Researcher: The surface in question belongs to the DNA translocase FtsK from Marinobacter, where a nanobody covers a helical patch, an adjoining loop and a strand near the end of the chain shown.

The target sequence is: MSELQSYEDGSTDPFYSDAVQLVIERGRPSVSYVQRKLKLGYNRAWRMIEAMQRQGIIDQAGPDGKVIAGASKGNEK

The starting nanobody is: QVQLQESGGGLVQPGGSLRLSCAASGSIFGINAMGWYRQDPGKGRELVALILSDDLLVYAGSVKGRFTISRDNAKNTVYLEMSSLKPEDTAVYYCNAYKGSFVDSAYAFWGQGTQVTVSS

The two are predicted to dock like this:
């Protein structure tokens, strides 16, 4: 018996790190921005934003959210 | 099902350095992020540093430039090198691992915490 509706953890999405970078560069957790930049549906982009909240990258999902973290690529020269 | 073993905490003077280690064992297949959080009494845990599966590094603004997260995949170990430590960095530091799925809810696993105290 599946106890879950078709909910997916956004942190497992192959585009997750790209979405994190976009949110941090934008300075706010904009679902529409992630959708446009990555050409994804609303629910998929929203699940990635929600995962950022769970990981503490943003303080809350939604238009009033703030980005709390910065990012860099680990193996950048 | 994922065990996280932390080490490296302690007491240091302001301006000092520490290196935290966190070794993951058990059912580690599918871990897609590891990192460090810290907690003051009476507050929630706040992100300190996170490393994603593609090596994107994420830092809290308050520690950027002073702390460095890294990973040794052969040892399933994540490190936090802390430098230029300040009294406000005093906290219990928790290692964290995220193991998620497109089908089920994500699982977050936590270590027991290691105390870092920065005091003269």
């Amino acid at each position: 018996m599946s106890e879950l509706q078709s909910y997916e953890d956004g942190s497992t999405d192959p585009f997750y790190s790209d979405a994190v970078q976009l949110v941090i560069e934008r300075g706010r957790p904009s679902v529409s921005y992630v959708q446009r930049k990555l050409k994804l549906g609303y629910n998929r982009a929203w699940r990635m934003i929600e995962a950022m909240q769970r990981q503490g990258i943003i303080d809350q999902a939604g238009p009033d959210g703030k980005v709390i973290a910065g990012a860099s690529k680990g193996n950048e020269k | 099902q994922v065990q996280l073993q932390e080490s490296g905490g302690g007491l240091v003077q302001p301006g000092g350095s520490l290196r935290l280690s966190c070794a993951a064992s058990g059912s580690i297949f599918g871990i897609n992020a590891m990192g460090w959080y810290r907690q003051d009494p009476g507050k929630g845990r706040e992100l300190v540093a996170l490393i994603l599966s593609d090596d994107l590094l994420v830092y809290a603004g308050s520690v950027k430039g002073r702390f460095t997260i890294s990973r040794d995949n052969a040892k399933n170990t994540v490190y936090l090198e802390m430098s230029s430590l300040k009294p406000e960095d005093t906290a219990v530091y928790y290692c964290n691992a995220y193991k998620g799925s497109f089908v089920d809810s994500a699982y977050a696993f936590w270590g027991q915490g290691t105390q870092v105290t920065v005091s003269s």

What holds them together?

Modeller: Every structure and binding change here is a computer prediction, not a laboratory measurement. Numbering runs sequentially along each chain, without an antibody scheme. In the binder's CDR2, L52 rests on target Y16 and S17, while D55, L57 and Y59 form backbone hydrogen bonds with the target strand. Framework residues Y37 and L47 cover target Q55 through I57.

Researcher: The first round is L50I in CDR2, where the leucine rests against target Q55. What happens?

Modeller: The edit is predicted to weaken binding, so L50 stays. No reliable pose emerges, but isoleucine branches nearer the backbone and may fit this spot less comfortably.

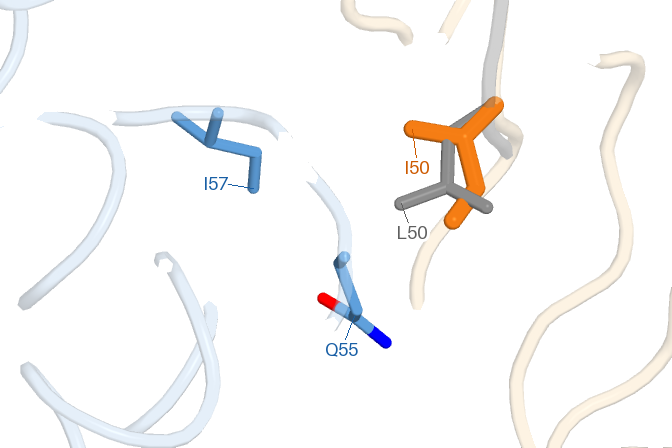
L50I is overlaid on the earlier pose, with the old side chain gray, the new one orange, and target Q55 and I57 blue. Here and below, any dashes link polar atoms that lie close in one sampled model; some don't hold up in repeat predictions, and the text doesn't count them.

Researcher: What about Y98N in CDR3? The tyrosine only grazes target R54 and Q55.

Modeller: This variant is expected to be a stronger binder and becomes the best design so far. N98 has no consistent partner here, but binder V58 now meets target I57, and binder G61 forms a backbone hydrogen bond with target I68. Binder N32 loses a hydrogen bond to target S11. Removing the bulky ring may let the nanobody settle closer.

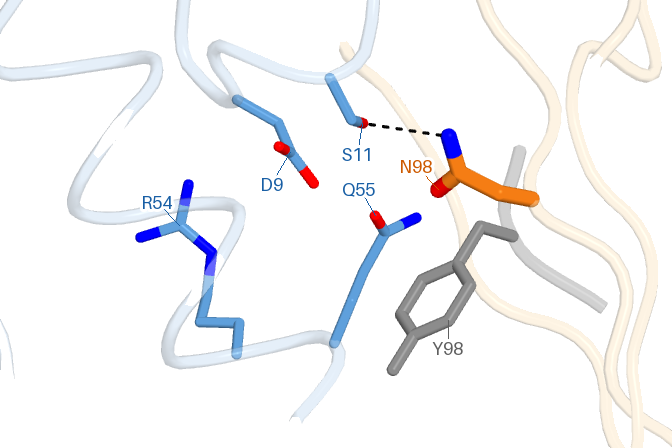
Y98N is shown with target D9, S11, R54 and Q55.

Researcher: Also in CDR3, F102 brushes target Q5. How does F102D fare?

Modeller: It is predicted to be tolerated, without a gain, so F102 stays. The aspartate lies against target R54. The charges are complementary, but the cost of shedding water may cancel the benefit.

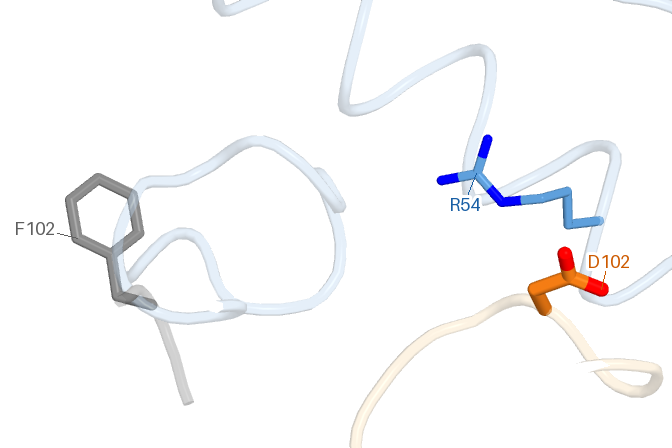
F102D appears beside target R54, with the old binder overlaid on the new pose.

Researcher: This round pairs L56I in CDR2 with S105P in CDR3. The leucine sits on target S17, V20 and Q21, and the serine has no regular partner.

Modeller: The pair is predicted to bind worse and is dropped. I56 keeps target S17 and Q21 but misses V20, P105 makes no lasting contact, and binder G61 loses its bond to target I68. Poorer hydrophobic packing or proline's backbone constraint could be responsible.

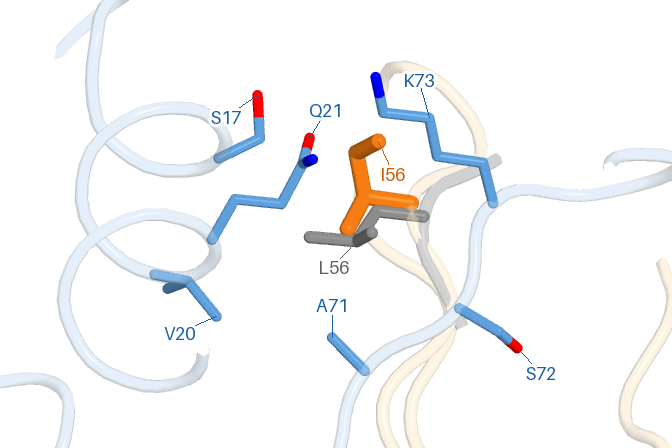
L56I is shown among target S17, V20, Q21 and A71 through K73.

Researcher: And Y107T, at a CDR3 position with no consistent target contact?

Modeller: Predicted binding is about the same, and Y107 is kept. Threonine finds no partner either, so there is probably little to gain or lose here.

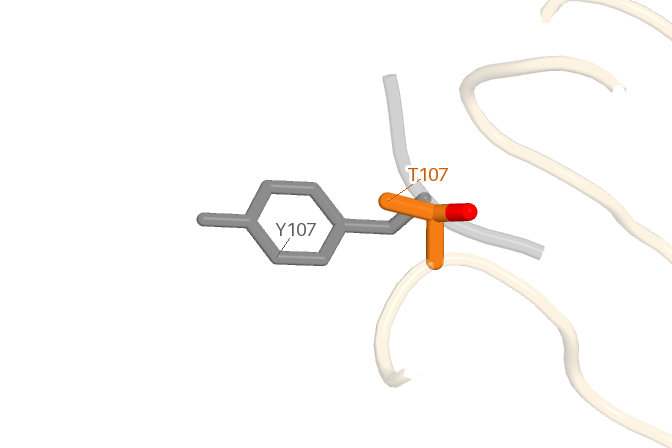
Y107T is shown with no target residue near enough to draw.

Researcher: V103, in the same loop, also lacks a regular partner. What does V103G do?

Modeller: It is predicted to be advantageous and joins Y98N in the best design so far. The glycine only skims target T12, but its neighbour F102 now rests on that residue. Glycine's flexibility may help the loop bring the ring into place.

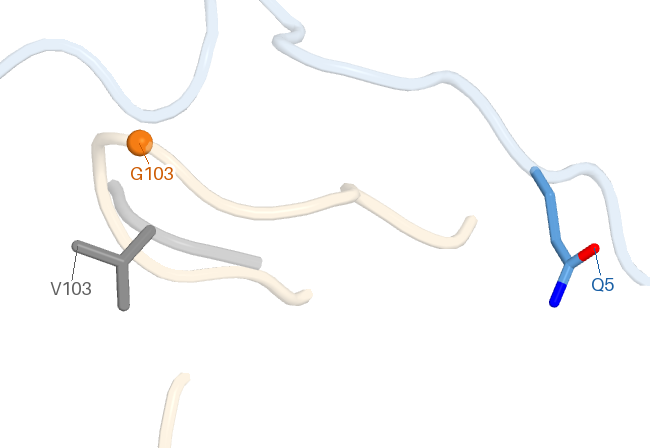
V103G is shown near target Q5.

Researcher: D104R reverses a CDR3 charge where the aspartate lightly touches target E8 and D9. What follows?

Modeller: The reversal is predicted to be tolerated, with no clear change, and is not adopted. R104 hydrogen-bonds to both acidic residues backbone to backbone, and binder W110 gains a hydrogen bond to target E3. Backbone bonds need no positive side chain, which may be why the charge adds little.

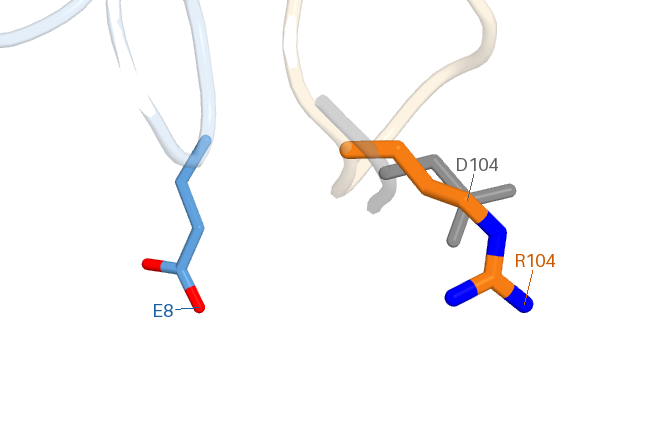
D104R is shown beside target E8.

Researcher: What about L56A with D104S? The leucine covers target S17, V20 and Q21, while the aspartate grazes target E8 and D9.

Modeller: Together they are predicted to be severely damaging, and neither is kept. There is no dependable pose to inspect. Losing leucine's hydrophobic bulk is a plausible cause, though this round cannot separate the edits.

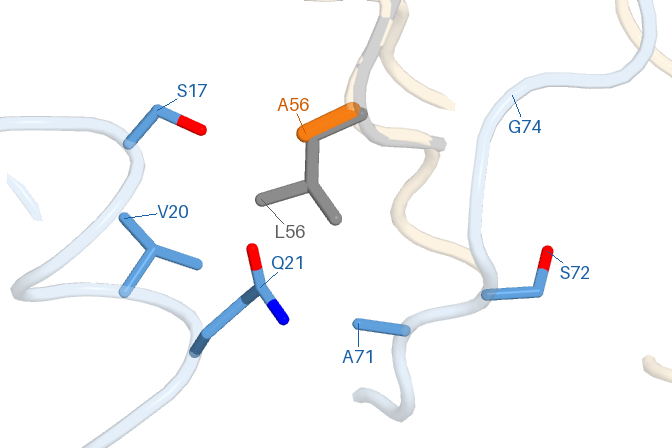
L56A is overlaid on the earlier pose near target S17, V20, Q21 and A71.

Researcher: Within CDR2, take L50R and D55E. L50 leans on target Q55, and D55 at this stage just brushes target K73 and G74.

Modeller: That variant is expected to be a much weaker binder and is discarded. Its pose is uncertain. Given L50I, position 50 may need leucine's shape, and arginine could also bury a charge, but D55E may contribute.

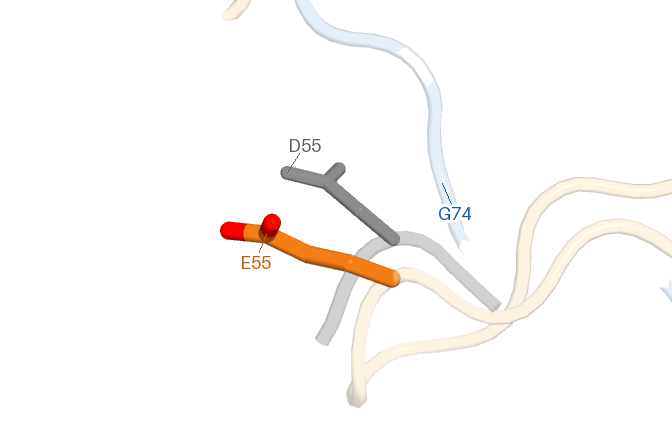
D55E is overlaid on the earlier pose beside target G74.

Researcher: And D55L alone, starting from that same light contact with target K73 and G74?

Modeller: It is predicted to bind about equally well, so D55 remains. Leucine makes a backbone hydrogen bond with target G74, as aspartate does in the starting design. The main chain seems to do the work here.

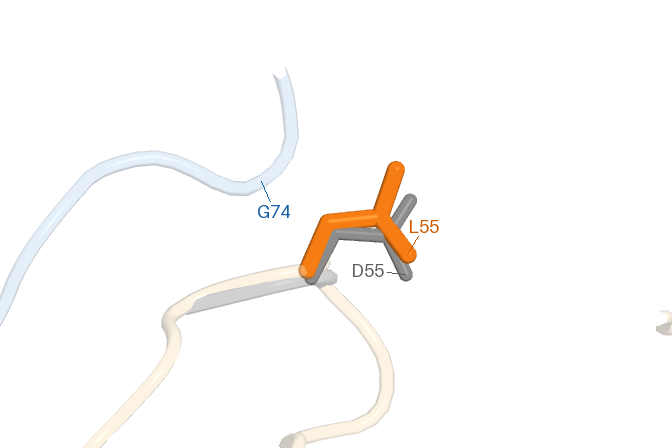
D55L is shown with target G74.

Researcher: Back in CDR3, consider N98D with F102G. By now N98 hydrogen-bonds to target S11, and F102 nestles against target T12, D13, P14 and R44.

Modeller: The combination is predicted to weaken binding and is set aside. D98 forms a salt bridge with target R54, but G102 has no stable contact, the pose shifts, and binder A106 leaves target D9. Losing the ring may outweigh the new charge pair, although neither edit is isolated.

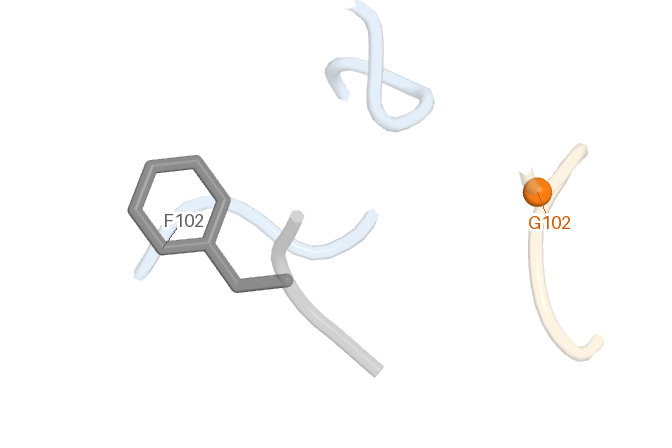
F102G is shown with the old binder overlaid on the new pose and no target residue close enough to draw.

Researcher: How do A106L and Y107D do? In CDR3, the alanine touches target D9 and shares a backbone bond with target S6, while the tyrosine skims target E3, L4 and Q5.

Modeller: They are predicted to be tolerated but bring no gain, so neither carries forward. L106 still meets target D9, D107 has no lasting partner, and binder N98 loses its bond to target S11. The larger hydrophobic group probably gains little beside an acidic residue.

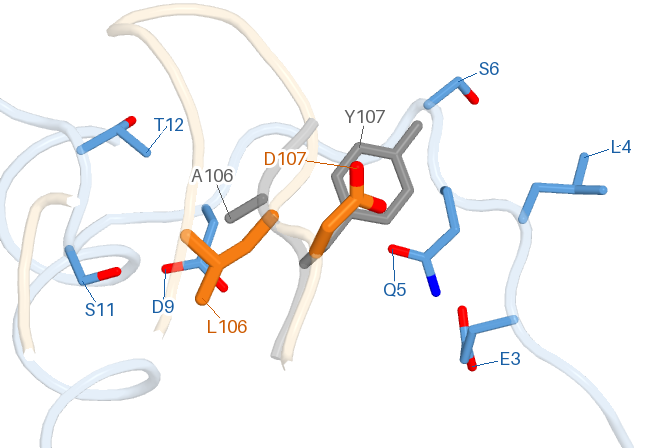
A106L and Y107D are shown with target E3 through S6, D9, S11 and T12.

Researcher: This round makes L57H and Y59T in CDR2. The old residues bond through their backbones to target S72 and G70 respectively, and the leucine also touches target G74.

Modeller: The pair is predicted to strengthen binding, and both enter the best design so far. H57 and T59 preserve those contacts. Elsewhere, binder L52 reaches target V20, binder D54 gains a backbone hydrogen bond to target K73, and binder S105 meets target Y7. The new side chains may let the paired strands sit more comfortably, but their own unchanged contacts don't explain the gain, and neither can be credited alone.

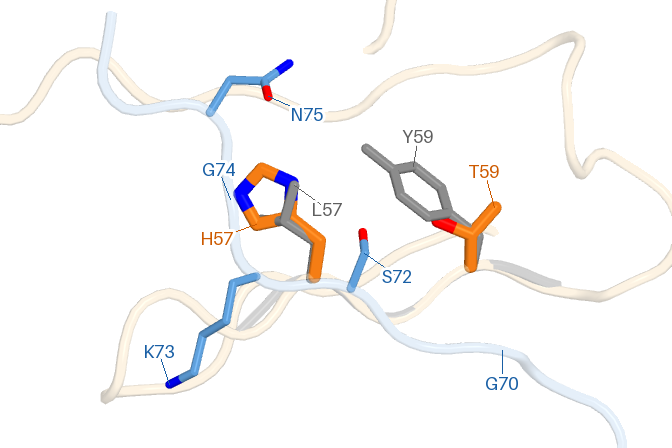
L57H and Y59T are shown along target G70 and S72 through N75.

Researcher: What does L56A do by itself? This CDR2 leucine now contacts target S17, V20, Q21 and A71.

Modeller: The variant is predicted to bind far worse, so L56 stays. The nanobody adopts a different pose, with the alanine only grazing target I24. Leucine probably anchors the interface by filling space between the target's helix and strand, which a methyl group cannot span.

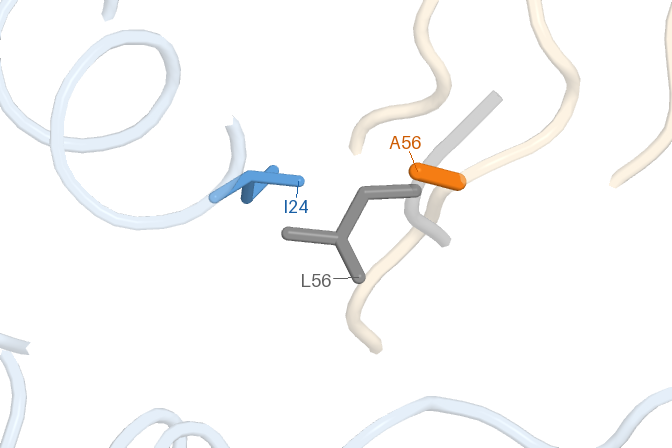
L56A appears near target I24, with the old binder overlaid on the new pose.

Researcher: And L52T with L56I, both in CDR2? L52 lies on target Y16, S17 and V20, and L56 on target S17, V20, Q21 and A71.

Modeller: A much weaker binder is expected, and both edits are rejected. No trustworthy pose is available. Both replacements branch near the backbone, and threonine is smaller and polar, so they may spoil the shared packing around target V20. Their separate effects are unresolved.

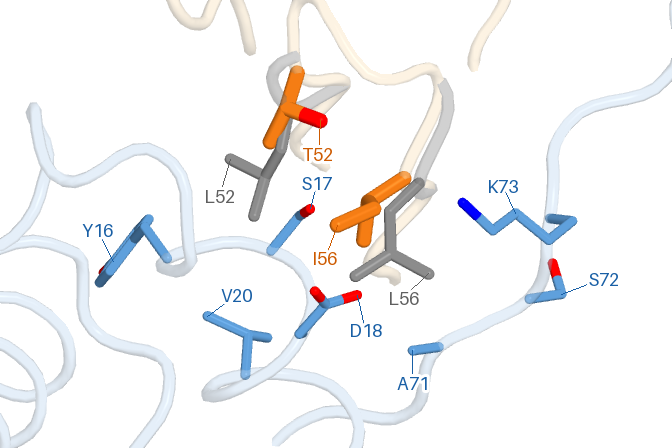
L52T and L56I are overlaid on the earlier pose near target Y16, S17, V20 and A71.

Researcher: What about A106N in CDR3? The alanine now touches target Q5 and D9, with a backbone bond to the former.

Modeller: Predicted binding is essentially unchanged, and A106 is retained. Asparagine hydrogen-bonds to target D9 and S11 and lies against target D9 and T12. However, binder N98, S101 and D104 lose their bonds to target S11, T12 and E8 respectively, so gains and losses may cancel.

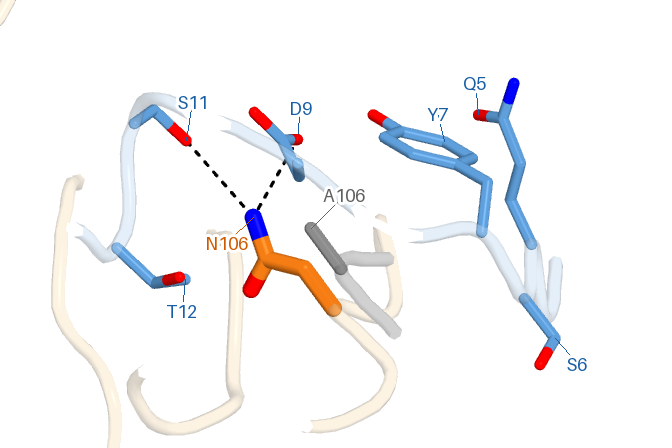
A106N is shown with target Q5 through Y7, D9, S11 and T12.

Researcher: Which design comes out best overall?

Modeller: The one carrying L57H, Y59T, Y98N and V103G. It is predicted to bind far better than the starting nanobody, and its interface is modelled with confidence.

Its sequence is: QVQLQESGGGLVQPGGSLRLSCAASGSIFGINAMGWYRQDPGKGRELVALILSDDLHVTAGSVKGRFTISRDNAKNTVYLEMSSLKPEDTAVYYCNANKGSFGDSAYAFWGQGTQVTVSS

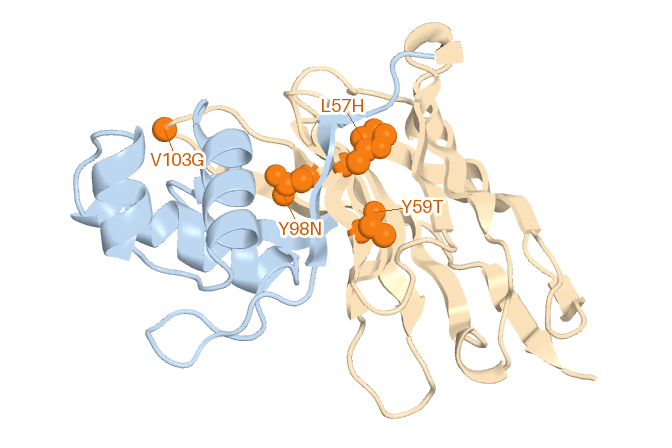
The whole final complex shows the target in pale blue, the binder in pale orange and the side chains that differ from the start as orange spheres.

Researcher: What does this target want from a binder?

Modeller: The predictions favor leucine at binder position 56, between target V20 and A71, and at 50, against target Q55. Leucine also looks suitable at 52, though that evidence comes from a paired edit. Binder positions 55, 57, 59 and 61 hold target I68 through G74 by backbone bonds. Position 55 accepts aspartate or leucine, and histidine with threonine is favored at 57 and 59.

In CDR3, the predictions prefer a small polar asparagine at 98 and a flexible glycine at 103, with the F102 ring lying near target T12 and P14. Binder residues 104 through 110 follow the start of the target chain, where the extra charge or hydrogen bonds tried bring no predicted gain. Above all, the predictions argue against shrinking L56 or putting beta-branched or charged side chains in place of the leucines at 50, 52 and 56.